# Single-residue edits of a minibinder against a SiaC family protein

The target is a SiaC family regulatory phosphoprotein domain-containing protein from Bacteroidales.

Target sequence: MNPLILQASSSTPYIDFNPNENRLTISGYSRPENVRDFYIPILDWLENYRNELKDKKEKEEQIQPIEFDFKFVYFNSSSAKFLYDIIILLNQIQKDGIPLTINWYYDKDDSEFREAGEDLSELAQVTFNFVVYQ

Starting minibinder sequence: NKSKVERAIELAEEKGKEYAKNPNDDGEEEIDEIEEEIGEPLTEEERRDITISLLLAARGDKRIFKRIREILIRRQKKNQ

Predicted structure:
């Protein structure tokens, strides 16, 4: 399927979902004026991606490990709901038997942001790989 | 007397079910209501943490209020 690439704005994060490189990245700041309009297309893209991966697995095609990167600097309260929904969908892909790692990036001097990732991981009951920024 | 954080947690518990039921709800109305009822502004970090607590409250997770109180107290001290 086609990549999803959305340029960052002052209120919306950068999206680089590149299935050909087996890497999906969301980065930057998230405080959209209409959070639903921003995130629903992203969730729709991920659902279609999940369906394509399930078809490949049913056909016994080789699936390379997938990396999903959360590289936020900040996200507001309304975005947190949709990040939770994204995490649940990623876990559904994992439960389909598809190798996918969720990477939560944090600045070593921002323990509060690491804690946000730990809270979302615990809330969703989904294991994250925590990665310190350089 | 109840602190700002204790009052916020009680309101988050009340509003958790409403937050979880509304698919169009980004949580900002619930957080704005909490802020108005406490009479003190919430920082962007506090709003984020309270939204996570609303999600946990909606699931009925009994550990959430202790954890959220600790987070809110820490952030409140940081702002002072």

All structures described here, and every gain, loss or absence of change, are computed rather than measured.

## Arg59Leu

The first mutant replaces Arg59 in helix 3 of the starting design, which is the initial baseline and is docked too uncertainly for contacts to be assigned. The mutant is predicted to bind more weakly, and arginine is kept. Its placement is also uncertain, so the structures cannot explain the cost of exchanging this positive charge for a hydrophobic group.

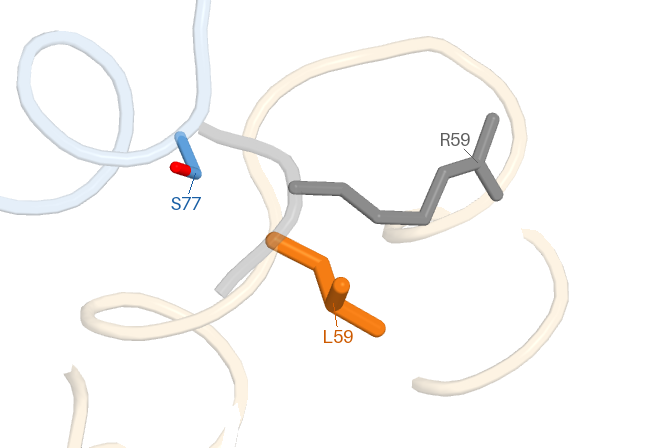
Arg59Leu near target Ser77, with the old binder superposed on the new pose (old side chain gray, new side chain orange, target residues blue). Throughout, dashed lines are the polar contacts of just the one model drawn; some don't hold up in repeat predictions, and the text doesn't count them.

## Thr51Ala

Binder Thr51, also in helix 3 and without assignable contacts, is shortened to alanine. The modelled interface improves, and this mutant becomes the baseline. The binder now has a credible placement, with Ala51 resting against target Ser77. A smaller side chain may let the helix approach more closely, and alanine also favors helical structure more than the β-branched threonine does.

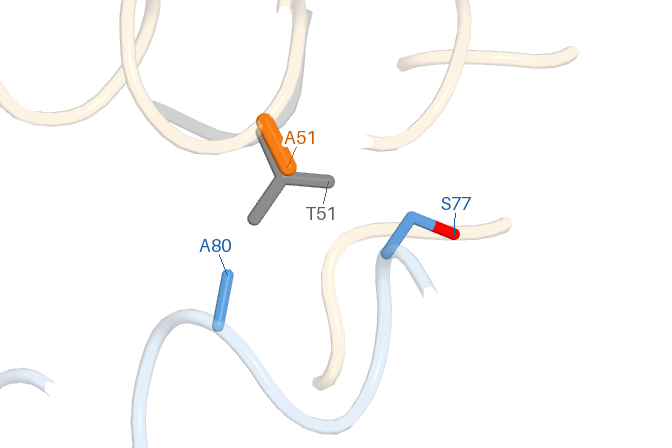
Thr51Ala with target Ser77 and Ala80.

## Leu55Asp

Leu55 in binder helix 3 lies against target Lys81, Tyr84 and Leu123. With aspartate in its place, the binder is predicted to bind more weakly, and the edit is dropped. The mutant can no longer be placed reliably. A short, charged side chain probably suits this largely nonpolar patch poorly, since burying a carboxylate means stripping away its water.

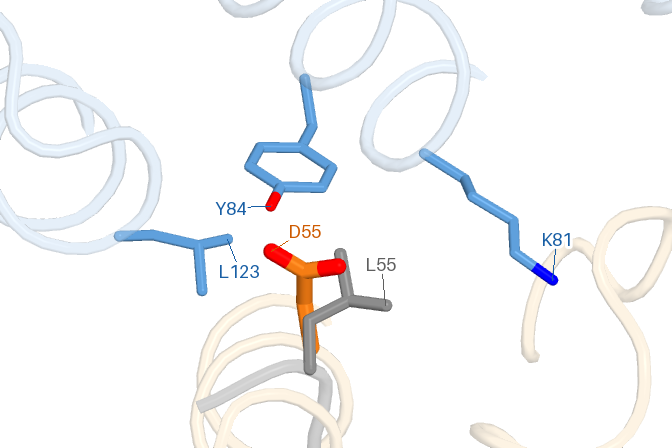
Leu55Asp, superposed on the earlier design's pose, with target Lys81, Tyr84 and Leu123.

## Glu28His

Histidine replaces Glu28 of binder helix 2, which hydrogen-bonds to target Ser77 and to the backbone of Ser78 while packing against the latter. The modelled interface deteriorates sharply, so glutamate stays. No dependable pose remains. A carboxylate is well suited to accepting hydrogen bonds from hydroxyl and backbone NH groups, and a histidine ring probably cannot reproduce that arrangement.

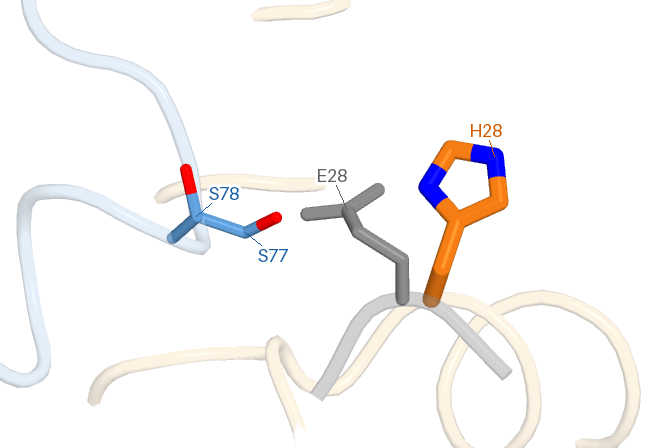
Glu28His with target Ser77 and Ser78.

## Val5Thr

Val5 in binder helix 1 has no persistent contact with the target and is changed to the similarly shaped threonine. Predicted binding is essentially unchanged, and the baseline is retained. Thr5 also stays clear of the target, which likely explains why the added hydroxyl matters little.

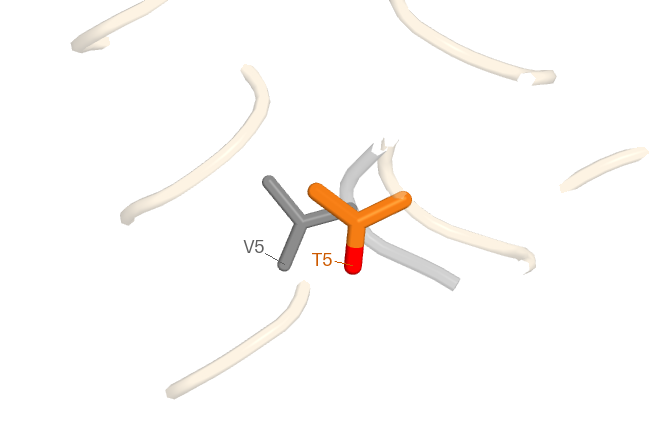
Val5Thr, with no target residue close enough to be drawn.

## Glu44Phe

Binder Glu44, in helix 3, both packs against and hydrogen-bonds to target Tyr74. The phenylalanine mutant is predicted to bind far more weakly and is set aside. Its position on the target is too uncertain to assign new contacts. The bulky, rigid ring may be hard to accommodate beside this target loop.

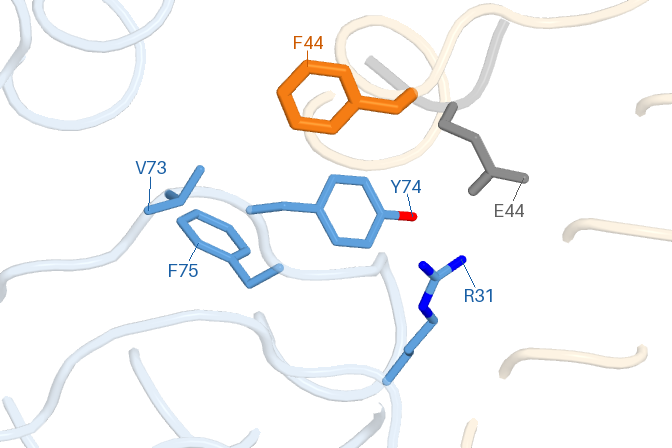
Glu44Phe with target Arg31, Val73, Tyr74 and Phe75.

## Ile64Lys

Lysine replaces Ile64, a residue of binder helix 4 that makes no lasting target contact. The modelled interface improves greatly, making Thr51Ala/Ile64Lys the baseline.

Lys64 only grazes target Tyr84 and Ile88, but the binder shifts as a whole. Hydrogen bonds form between the binder's Asp26 backbone and target Lys81, binder Glu28 and target Ser78, and binder Arg48 and the target's Phe75 backbone. Binder Asp26, Ile52 and Leu55 lose their packing against target Ser78, Leu120 and Leu123, respectively. The gain seems to come from this repositioning more than from any direct contact of the lysine.

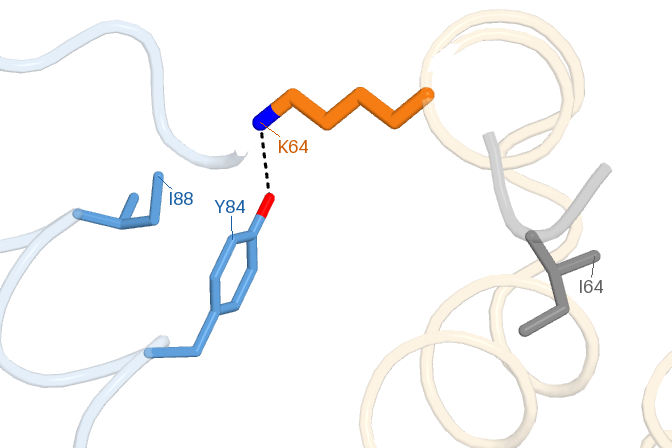
Ile64Lys with target Tyr84 and Ile88, the old binder superposed on the new pose.

## Glu44Phe

Phenylalanine is now placed at binder position 44 in the updated baseline, where Glu44 still packs against and hydrogen-bonds to target Tyr74. The mutant is predicted to bind more weakly and is not kept. Phe44 rests on target Asn76 instead of Tyr74. Nearby, binder Arg48 gives up its packing and hydrogen bond with target Phe75 for packing and a salt bridge with Asp119. The ring plausibly disturbs how this part of helix 3 sits on the loop.

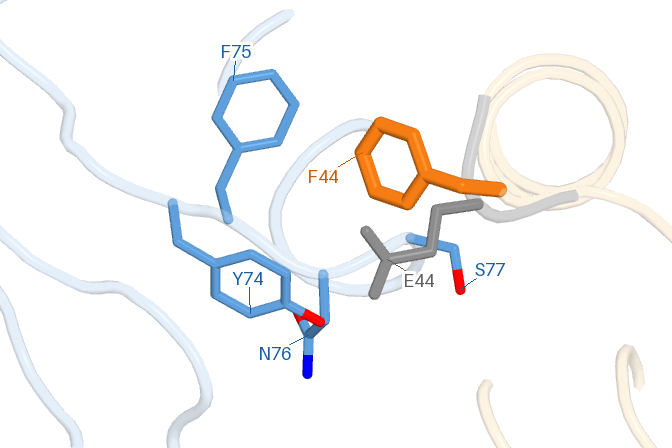
Glu44Phe with target Tyr74, Phe75, Asn76 and Ser77.

## Glu45Gln

Glu45 in binder helix 3 holds a negative charge close to target Glu115 and Asp119, and glutamine is its neutral counterpart. This mutant is predicted to bind more tightly, and the edit joins the baseline.

Gln45 packs against target Glu115 and Ala116 and hydrogen-bonds to Asp119, so the likely benefit is that a repulsion becomes a favorable polar contact. Elsewhere, binder Asp26 meets target Ser78, binder Leu56 meets target Leu123, and binder Lys64 hydrogen-bonds to the Leu123 backbone. A hydrogen bond from binder Glu28 to target Ser78 is lost, as is the packing of binder Arg75 against target Asp119.

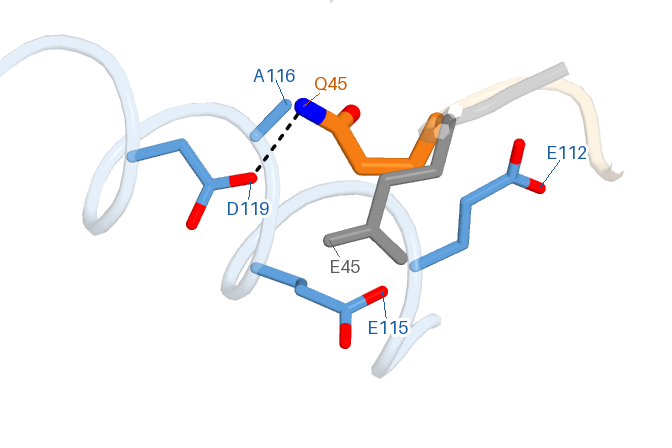
Glu45Gln with target Glu112, Glu115, Ala116 and Asp119.

## Lys64Gln

Binder Lys64, now hydrogen-bonded to the backbone of target Leu123, is changed to glutamine. The modelled interface deteriorates severely, and lysine is retained. Gln64 finds no stable partner and the binder moves. Its Arg67 gains a salt bridge with target Asp119, but its Pro23 and Asp26 backbones lose their hydrogen bonds to target Arg36 and Lys81, and its Gln45 leaves target Ala116. Since isoleucine and glutamine both fare much worse, lysine's charge or reach may help set the overall pose.

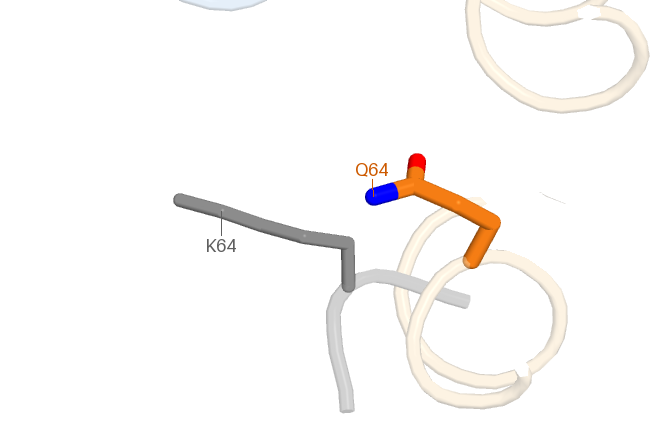
Lys64Gln, with the old binder superposed on the new pose and no target residue near enough to be drawn.

## Pro23Glu

Pro23 lies in the binder loop between helices 1 and 2, where its backbone hydrogen-bonds to target Arg36. With glutamate here, the binder is predicted to bind much more weakly, and the baseline stands.

Glu23 only brushes Arg36, and the pose changes. Target Lys81 bonds to the backbones of binder Tyr19 and Asp25 in place of Asp26, while binder Gln45 loses its contacts with target Ala116 and Asp119. Proline's rigidity probably shapes the loop in a way that an opposite charge near Arg36 cannot make up for.

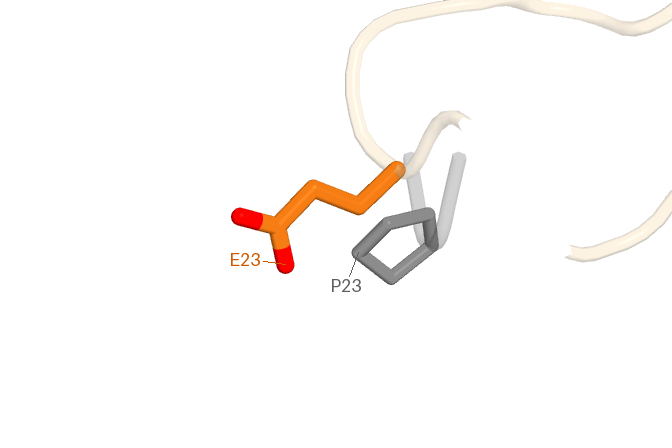
Pro23Glu, with the old binder overlaid on the new pose and no target residue within drawing range.

## Asn79Lys

Asn79, near the end of binder helix 4, makes only glancing contact with target Glu115. Changing it to lysine leaves the modelled interface about as good as before, and the edit is not adopted. Lys79 does not engage the target steadily, perhaps because it is too peripheral. Some packing is exchanged elsewhere, and binder Lys64 loses its hydrogen bond to target Leu123, suggesting that this bond alone does not account for the value of Lys64.

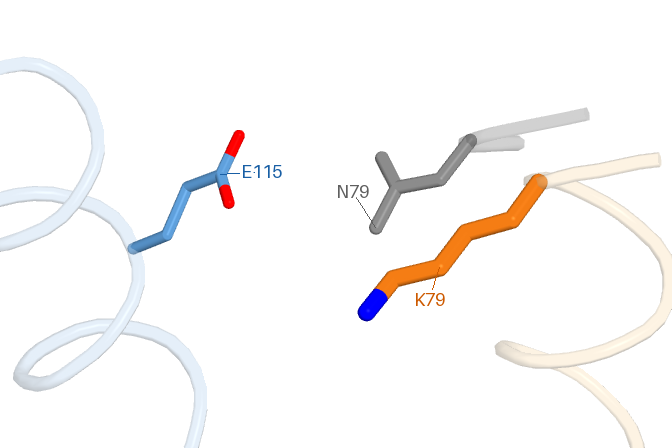
Asn79Lys with target Glu115.

## Ile71Lys

Lysine replaces Ile71 of binder helix 4, which sits against target Asp119, Glu122 and Leu123. The result is a large deterioration of the modelled interface, so isoleucine stays.

Lys71 packs against target Glu115 and forms salt bridges with Glu118 and Asp119, but the binder is displaced. Among other changes, the backbone bonds from binder Pro23 to target Arg36 and from binder Asp26 to target Lys81 are lost. The new charge pairs apparently do not compensate for the nonpolar packing and the pose that isoleucine supports.

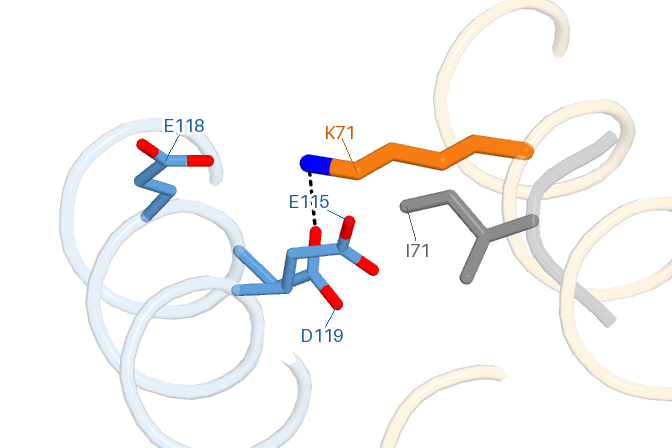
Ile71Lys with target Glu115, Glu118 and Asp119, the old binder superposed on the new pose.

## Asp49Met

Asp49 in binder helix 3 touches target Asp119, bringing like charges together. The methionine mutant is predicted to bind more tightly and becomes the baseline. Met49 still packs against Asp119, although binder Leu56 loses contact with target Leu123. As at position 45, the likely benefit is removal of a negative charge from beside an acidic surface, here with a flexible, neutral side chain preserving the contact.

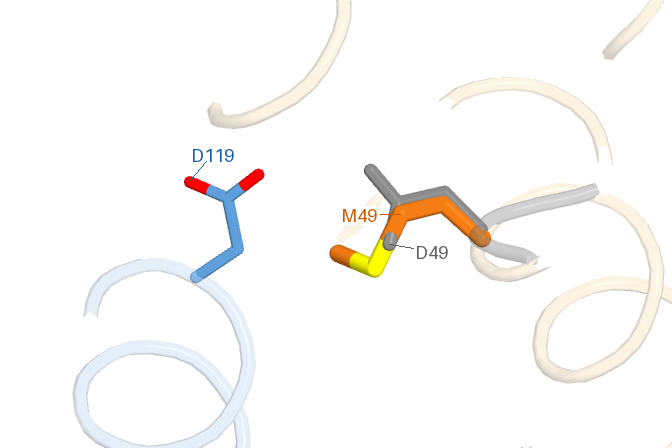
Asp49Met with target Asp119.

## Ile52Val

Binder Ile52, in helix 3, rests on target Ala80 and Tyr84 and is trimmed to valine. Predicted binding hardly changes, and the baseline keeps isoleucine. Val52 reaches the same partners, and binder Leu56 regains contact with target Leu123. The site appears to accept either β-branched hydrophobic residue.

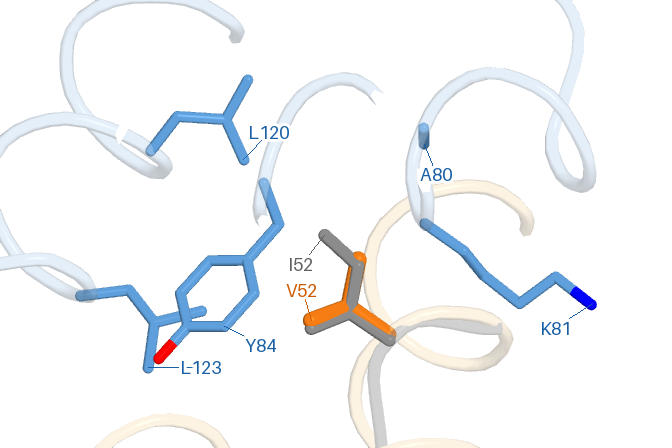
Ile52Val with target Ala80, Lys81, Tyr84, Leu120 and Leu123.

## Tyr19Asn

Asparagine replaces Tyr19 of binder helix 1, which hydrogen-bonds to target Lys81. The modelled interface neither improves nor deteriorates appreciably, and the edit is not carried forward. Asn19 makes no sustained target contact, and the binder loop loses its backbone bonds to target Arg36 and Lys81. Binder Glu28, however, gains hydrogen bonds to target Asn76 and the Ser77 backbone, which may offset those losses.

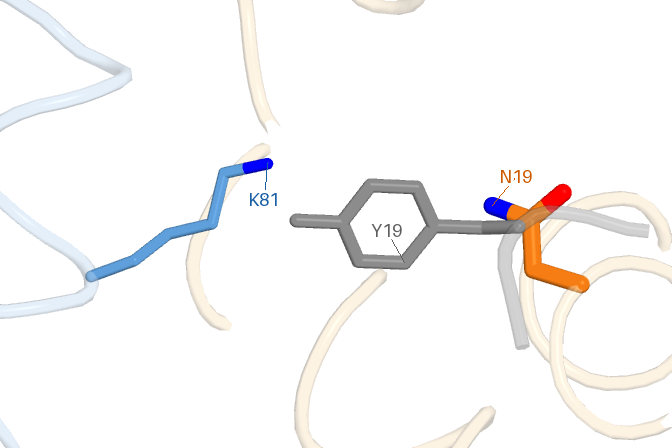
Tyr19Asn with target Lys81.

## Glu44Leu

Binder Glu44, still packed against and hydrogen-bonded to target Tyr74, is changed to leucine. The mutant is predicted to bind about as tightly as the baseline, which is retained. Leu44 keeps the packing without the hydrogen bond, and binder Asp26 loses contact with target Ser78. The bond to Tyr74 therefore looks dispensable, and the phenylalanine penalty more likely reflects size or shape.

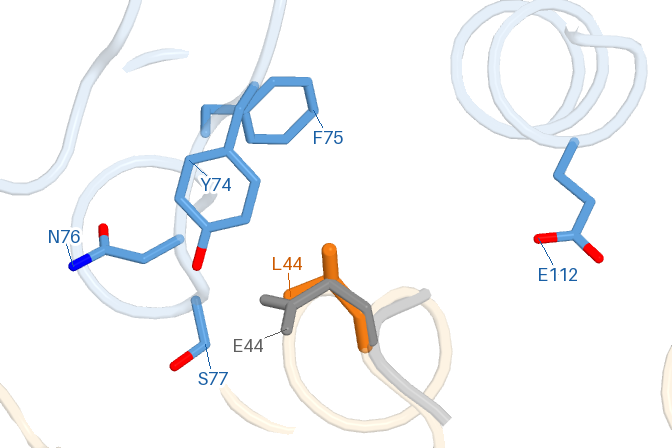
Glu44Leu with target Tyr74, Phe75, Asn76, Ser77 and Glu112.

## Glu45Gln/Asp49Met/Thr51Ala/Ile64Lys

The best design overall carries these four edits. It has a confidently modelled interface and is predicted to bind far more tightly than the starting design.

Final sequence: NKSKVERAIELAEEKGKEYAKNPNDDGEEEIDEIEEEIGEPLTEQERRMIAISLLLAARGDKRKFKRIREILIRRQKKNQ

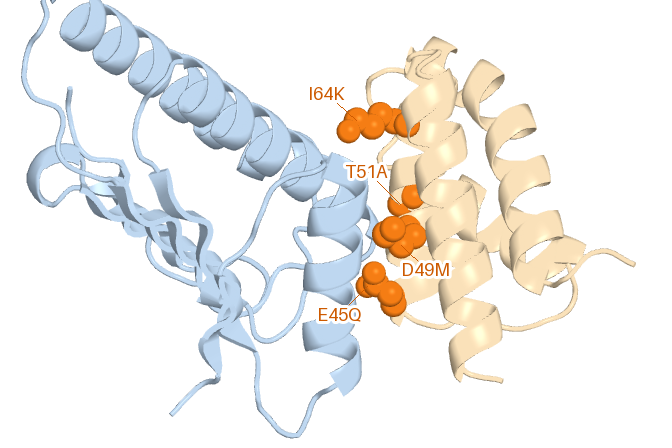
The whole final complex, with the target pale blue, the binder pale orange and the Glu45Gln/Asp49Met/Thr51Ala/Ile64Lys side chains as orange spheres.

The predictions favor a nonpolar face on binder helix 3 against target Ser77, Ala80, Lys81 and Tyr84: a small alanine at 51, isoleucine or valine at 52, and leucine at 55. Binder Leu56 extends this face, and Arg59 pairs with target Asp85 beside it. Around the target's Tyr74 to Ser78 segment, the models favor binder Glu28 as a hydrogen-bond acceptor and either glutamate or leucine at 44, with Arg48 bonding to the target backbone. Proline is preferred to glutamate at binder loop position 23.

Facing the acidic target helix that carries Glu115, Glu118, Asp119 and Glu122, the predictions favor neutral residues at binder positions 45 and 49 and hydrophobic isoleucine at 71, with Lys64 near target Leu123. Binder Arg74 and Arg75 supply salt bridges to this helix, although no mutant tests them. The models disfavor negative charge at binder positions 45, 49 and 55, histidine at 28, phenylalanine at 44, and isoleucine or glutamine at 64. They also disfavor trading the packing of Ile71 for a positive charge, even though that charge finds partners on the target.